# Substitutions in a nanobody against a RidA family protein

The starting design was a 119-residue nanobody (VHH) directed at a RidA family protein from Bacteroidota. Structures and outcomes were computed, not measured: every effect on binding was judged from how a structure prediction model rated the interface.

Target sequence: MIRQIKQAALIAVCVLAAYSCNRQAPKAPAATAPEKPEYFLLRPELEKMYGYTQAVRVGNIVKIGGVISIDDKGNLTGKGDYGQQLVNVYASLEKVLKYYGCTFDDVVLENIYTTSMAELQKNAAYRQKIYTHHFPTGSWIGVKELGLPDAMVEIELEALISKEQ

Starting design: QVQLVESGGGLVQAGGTLKLSCAASGSLSSFSVVAWYRQAPGKQRELVASILRGGGTNYADSVKGRFTISKDNAENTLYLRMNSLKPEDTAVYYCKAPLYEDSKLLDYWGQGTQVTVSS

In silico complex, binder last:
């Protein structure tokens, strides 16, 4: 009786497993060992005081929180100049990518938050200097305001590290 | 121009308690964040605790669970309650109130109050 119950349970499990394999379900990510986050503070004094972290790496994924056009003292740079703010934002993003051994070629997601869609569209050609092989997925999102007065553009990224180290 | 004046420092034995105050000449609620820093002899000034306009707090790991930052907007006063004091807490304690003006983040600092913890 116990052996018959175990055999029936094994047959049912095998049938369900075979059916699941034949459905071409999206492959779930492989289970990985616990991965310790590696945090990075681009501007440590500001980030600690305001209570945020610029970036984190978990496994092969780097996540970069929104970057605006500020210097290391927290001063807004490029006031009134959307193009200059865009350049400054990408320069800061590059510093974060370099810390993790990445380049813009490793970026898979880019979200742009802008106070003016017209200014973003006018200046978007600059991104061709940033993404020289392919453009990442992402969104362009109009917002009423950003975290500092006079900030016009904020960019967040996600990058995928192609080499394991 | 915002002026900040610290008080409440002094000499205390290890394990003791102190409460620091920072009186502001202007409205404390006009700052997005206000903070306590400290500087031990020969060391860089370091963040101890901060409090956001909305009440969220941040602490240095070395003081977490022992120190409490708070503010009283009606009295325009920032506080730091320090419990379970250790000799390594010995420093000059400063309050800081950064204010964004004309594209610049201007830091307003107090003159500091000495805290000395004897072993």

Numbering runs sequentially along each chain, without an antibody scheme.

The nanobody sat across two patches. On a target helix, M49 was surrounded by binder V33, A35, S50, K96 and P98, with S50 also hydrogen-bonding to its backbone. Binder V33 and L52 lay against target Y50, and framework L47 against target K48. At the second patch, CDR3 residues Y100, S103, K104 and L105 met the target loops spanning G74–L76 and L148–D150.

## Step 1: Y100R, S103D

The CDR3 pair Y100R and S103D was far inferior to the starting design by the score. Binder Y100 had rested against target L76, L148 and P149, while S103 had hydrogen-bonded to L76 and D150. The variant could not be placed reliably, leaving the effect of each new charge unknown. The start remained the working design.

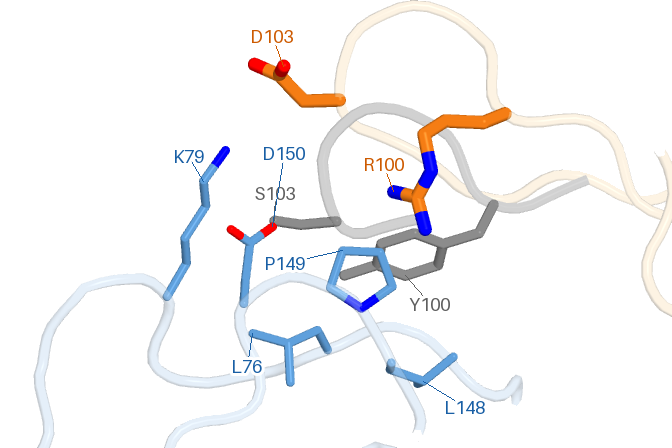
Y100R and S103D overlaid on the earlier pose near target L76, L148 and D150, with old side chains gray, new ones orange and target residues blue. Here and below, any dashes link polar atoms that lie close in one sampled model; the description keeps to bonds found in a majority of the models.

## Step 2: L52I, N58T, Y100D

Combining L52I and N58T in CDR2 with Y100D gave a far inferior score. Binder L52 had contacted target Y50, whereas N58 only grazed K48–G51. Replacing the Y100 ring with a short carboxylate may have cost nonpolar contact, but no dependable pose emerged to confirm it.

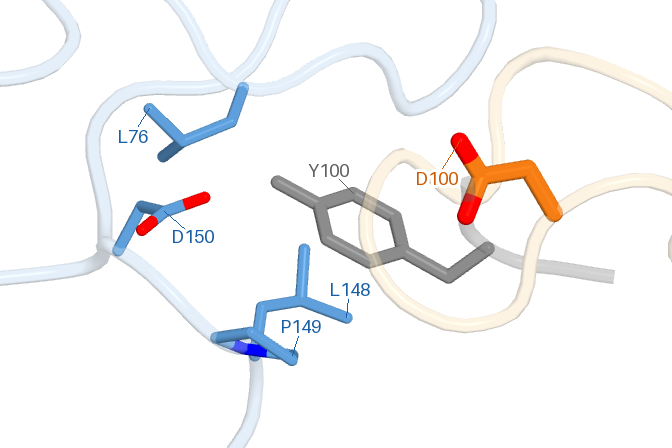
Y100D overlaid on the earlier pose beside target L76, L148 and P149.

## Step 3: L52R, D102L

With L52R and D102L, the design scored far below the working design. A long cation replaced the leucine against target Y50, and CDR3 lost an acid that had brushed target K79. The binding position became uncertain, so neither change could be singled out.

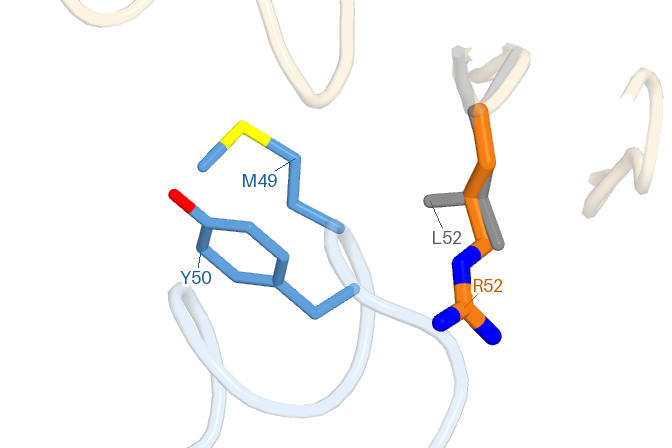
L52R overlaid on the earlier pose beside target M49 and Y50.

## Step 4: S50A, L52G, K104R

S50A, L52G and K104R together proved far inferior by the score. They removed the hydroxyl bonded to the target M49 backbone, deleted a side chain covering Y50, and altered the one touching N75. Stripping CDR2 plausibly loosened the predicted hold on the helix, although the resulting pose was unreliable.

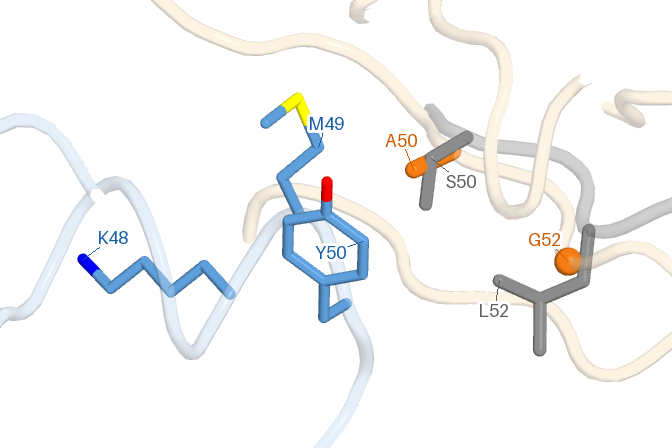
S50A and L52G with target K48, M49 and Y50.

## Step 5: S32D, V33P, E101I

The variant carrying S32D, V33P and E101I was far inferior and had no settled placement. In CDR1, S32 had skimmed target Y50 and V33 had contacted both M49 and Y50; E101 in CDR3 had no lasting partner. Proline might have distorted CDR1, but its effect was not isolated.

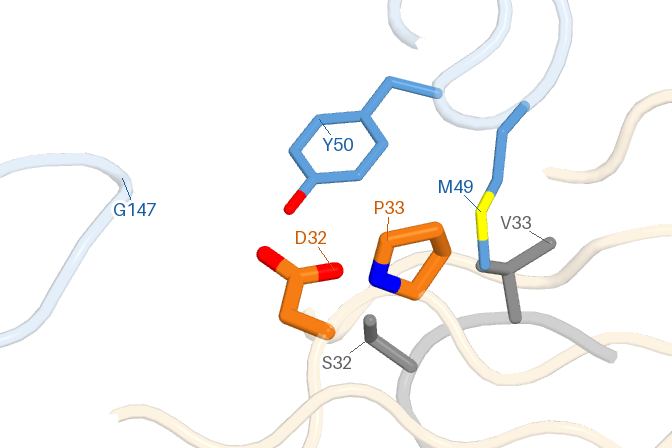
V33P and S32D with target M49, Y50 and G147.

## Step 6: S103E, L105K

By the score, S103E with L105K fell far short of the working design. Binder S103 had hydrogen-bonded to target D150, and L105 had lain against G74 while its backbone bonded to N75. Long charged side chains may have fitted these loops poorly, though the model offered no trustworthy arrangement.

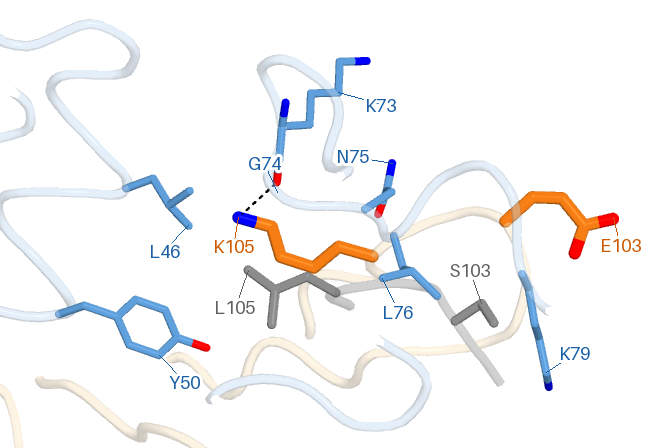
L105K and S103E with target G74, N75, L76 and K79.

## Step 7: V33L, A35L, S50E

Introducing V33L, A35L and S50E left the design far inferior by the score. All three original residues had touched target M49, and all three replacements were larger. Crowding around the methionine was a reasonable inference, but there was no reliable pose to check.

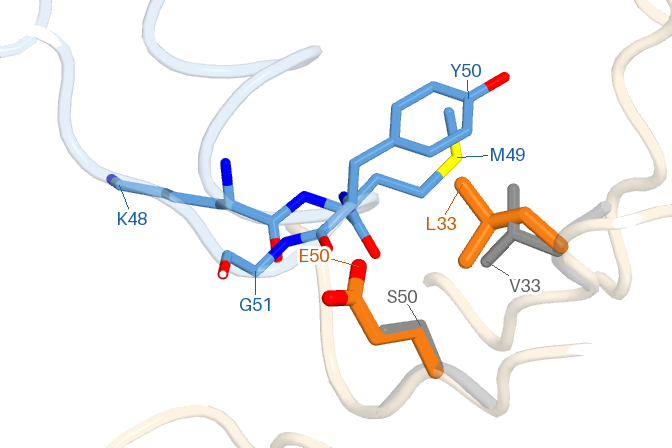
V33L and S50E overlaid on the earlier pose around target M49 and Y50.

## Step 8: N58D, L105E

N58D and L105E produced a far inferior score. One acid replaced a marginal CDR2 contact, and the other replaced the leucine against target G74. Glycine offers no side chain to balance a charge, which may have mattered, but the new contacts were unresolved.

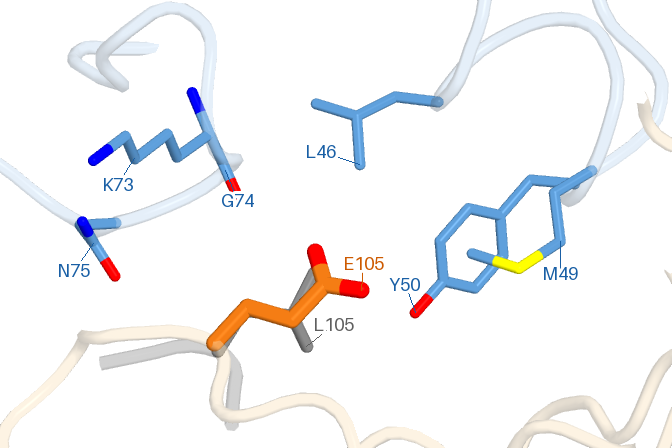
L105E overlaid on the earlier pose near target K73, G74 and N75.

## Step 9: V33F, S103E

The pairing of V33F with S103E ranked far below the working design. A bulky ring replaced the compact valine against target M49 and Y50, and the hydroxyl bonded to target D150 disappeared. Without a credible pose, the contacts could not explain the loss.

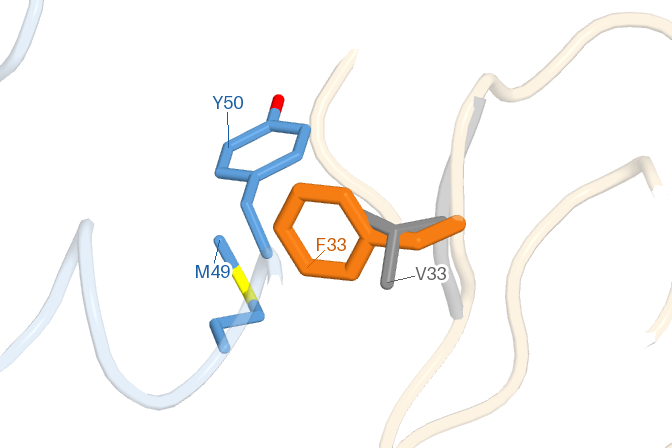
V33F overlaid on the earlier pose against target M49 and Y50.

## Step 10: S32V, V33F, S103Y

S32V, V33F and S103Y were jointly far inferior by the score. Aromatic rings replaced small residues facing both the target helix and L76, possibly overfilling either patch, and the model could not position the variant with confidence. The working design was still the start.

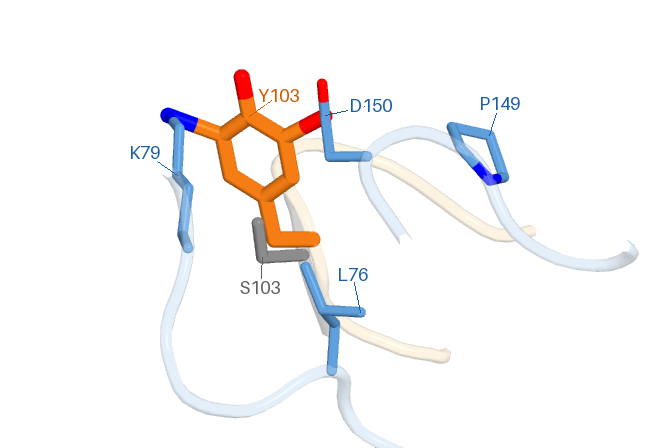
S103Y with target L76, K79, P149 and D150.

## Step 11: S32D, P98L

The combination of S32D and P98L was superior by the score. Where binder S32 had scarcely reached target Y50, D32 lay against it and formed a hydrogen bond, a natural pairing of carboxylate and phenol. L98 in CDR3 kept the contact with target M49, which now also met framework Y37 and L47.

Fuller enclosure of the nonpolar methionine and the added bond probably helped, though their shares could not be separated. Both substitutions entered the working design.

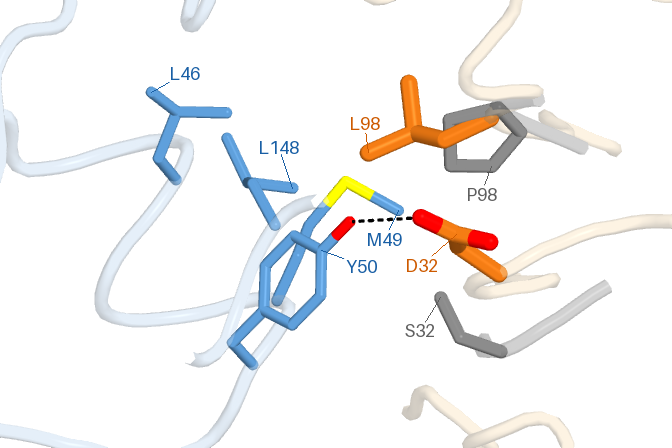
P98L and S32D with target L46, M49, Y50 and L148.

## Step 12: L99E, Y100R

Adding L99E and Y100R left the score essentially level. Binder R100 kept the tyrosine's contact with target L148, gave up L76 and P149, and hydrogen-bonded to the G74 backbone. Binder S103 lost its bond to target D150, and binder D102 came close to that like-charged residue. Position 99 had no steady contact before or after. Gains and losses apparently balanced, and the pair was not carried forward.

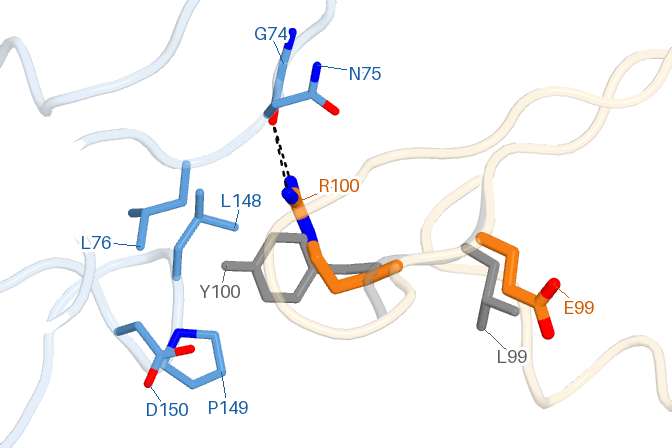
Y100R and L99E with target G74, L76, L148 and D150.

## Step 13: S103R, K104Q

S103R with K104Q was inferior to the working design by the score. The nanobody adopted a different pose. Position 103 exchanged its bonds to target L76 and D150 for contacts with target E94 and K98, the latter bringing two positive charges together. Binder Q104 lacked the lysine's contact with target N75. Leaving the loop patch likely contributed to the decline.

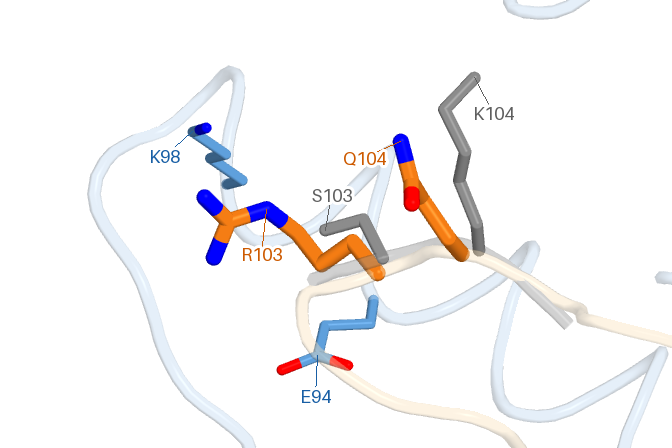
S103R and K104Q near target E94 and K98, with the old binder overlaid on the new pose.

## Step 14: L99E, S103D, D107S

Together, the CDR3 substitutions L99E, S103D and D107S gave a superior score. Binder D103 preserved the backbone-to-backbone bond with target L76, lay against L76 and D150, and gained a salt bridge to K79. That attraction may have outweighed trading the serine's bond to D150 for a nearby like charge. Binder Y100 shifted from target L76 and P149 to G74, bonding to its backbone.

Positions 99 and 107 had no steady target contact in either design, but indirect contributions remained possible. All three substitutions joined the working design.

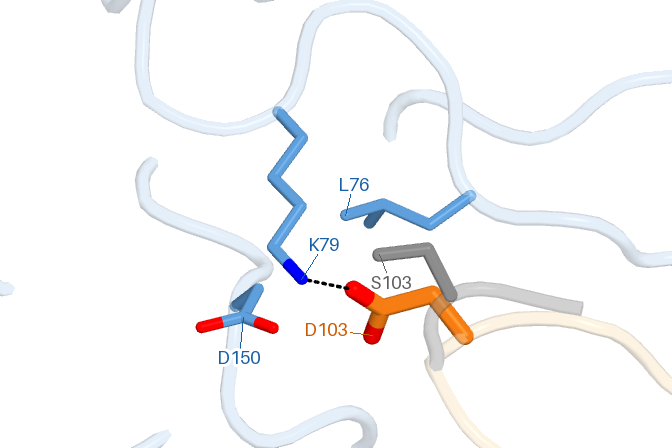
S103D with target L76, K79 and D150.

## Step 15: S50E, L98F, D103H

With S50E, L98F and D103H, the score was far inferior. Two residues against target M49 grew larger, and the acid paired with target K79 was removed. Crowding and a lost salt bridge were both plausible, but the pose was too uncertain to tell.

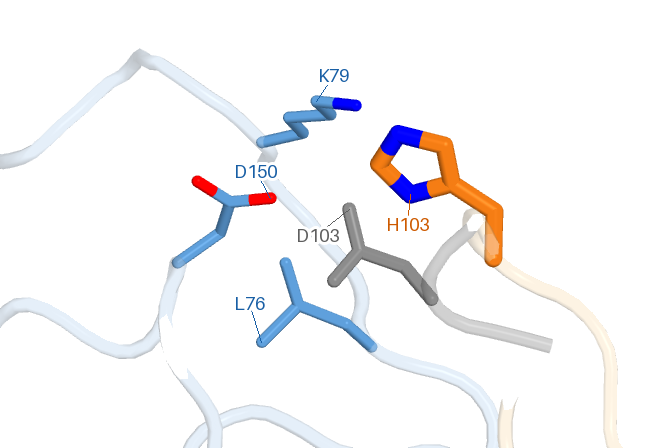
D103H overlaid on the earlier pose beside target L76, K79 and D150.

## Step 16: L52M, L98P, D103S

L52M plus the reversions L98P and D103S scored far below the working design. Binder M52 still touched target Y50, and P98 still touched M49. S103 kept the L76 backbone bond and regained its bond to D150, but the K79 salt bridge was gone.

Elsewhere, binder D32 lost its hold on target Y50, and Y37 lost a hydrogen bond to target E45. This suggested that the contacts of D32 depended on the surrounding residues.

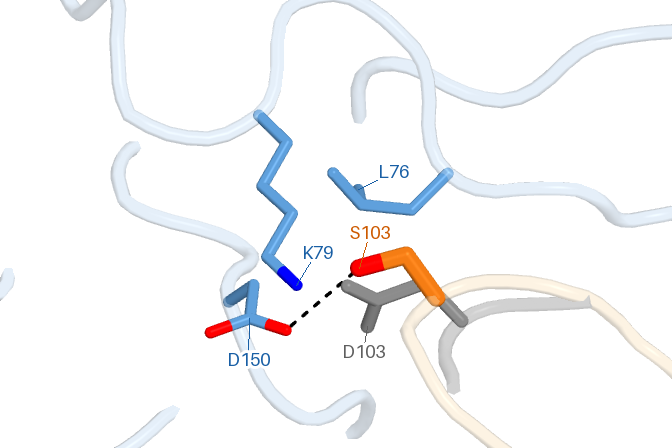
D103S with target L76, K79 and D150.

## Step 17: Y100S, D103K

Y100S and D103K made the design far inferior by the score. Serine removed the ring against target G74 and L148, while lysine reversed the charge facing target K79. Lost packing and repulsion were possible causes, though no reliable complex was predicted. The working design stood unchanged.

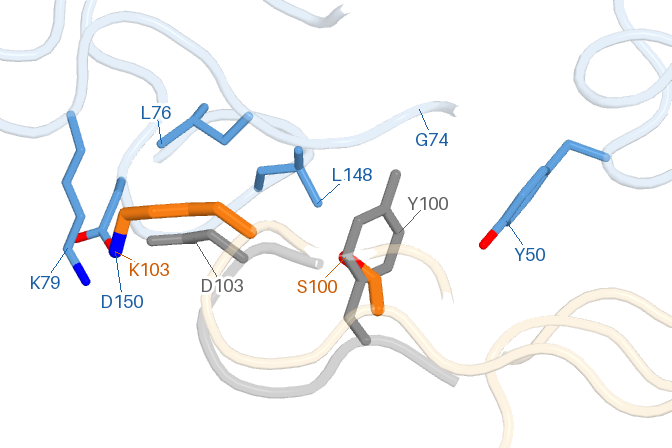
D103K and Y100S overlaid on the earlier pose near target G74, K79, L148 and D150.

## The final design and what the predictions favor

The best design came from step 14 and carried S32D, P98L, L99E, S103D and D107S. It was far superior to the start by the score, with a confidently predicted interface.

Final design: QVQLVESGGGLVQAGGTLKLSCAASGSLSSFDVVAWYRQAPGKQRELVASILRGGGTNYADSVKGRFTISKDNAENTLYLRMNSLKPEDTAVYYCKALEYEDDKLLSYWGQGTQVTVSS

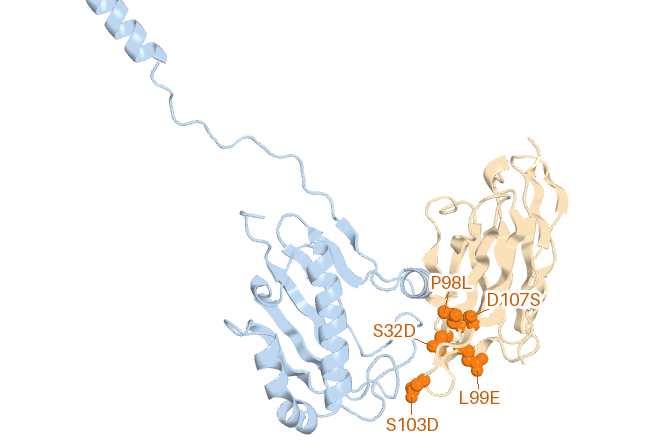
The whole final complex, with the target pale blue, the binder pale orange and side chains that differ from the start as orange spheres.

At the helix, the predictions favor a snug, largely nonpolar enclosure of target M49 by binder V33, Y37, L47, K96 and L98, with a small hydroxyl at position 50 bonding to its backbone. Target Y50 is best met by aliphatic residues at binder positions 33 and 52 and a hydrogen-bonding aspartate at 32. Binder Y37 adds a bond to target E45.

At the loops, they favor backbone bonds from binder positions 103 and 105 to target L76 and N75, short acids at 102 and 103 facing target K79, and leucine at 105 against G74. Binder position 100 appears to need reach to target G74 and L148: tyrosine supplied it, and arginine was tolerated in one context.

The predictions argue against extra bulk at binder positions 33, 35 and 50, small residues at 100, large ones at 103 and charges at 105. These cautions come from combined substitutions, and context mattered: S32D and S103D each appeared in a far inferior variant before becoming part of the best design.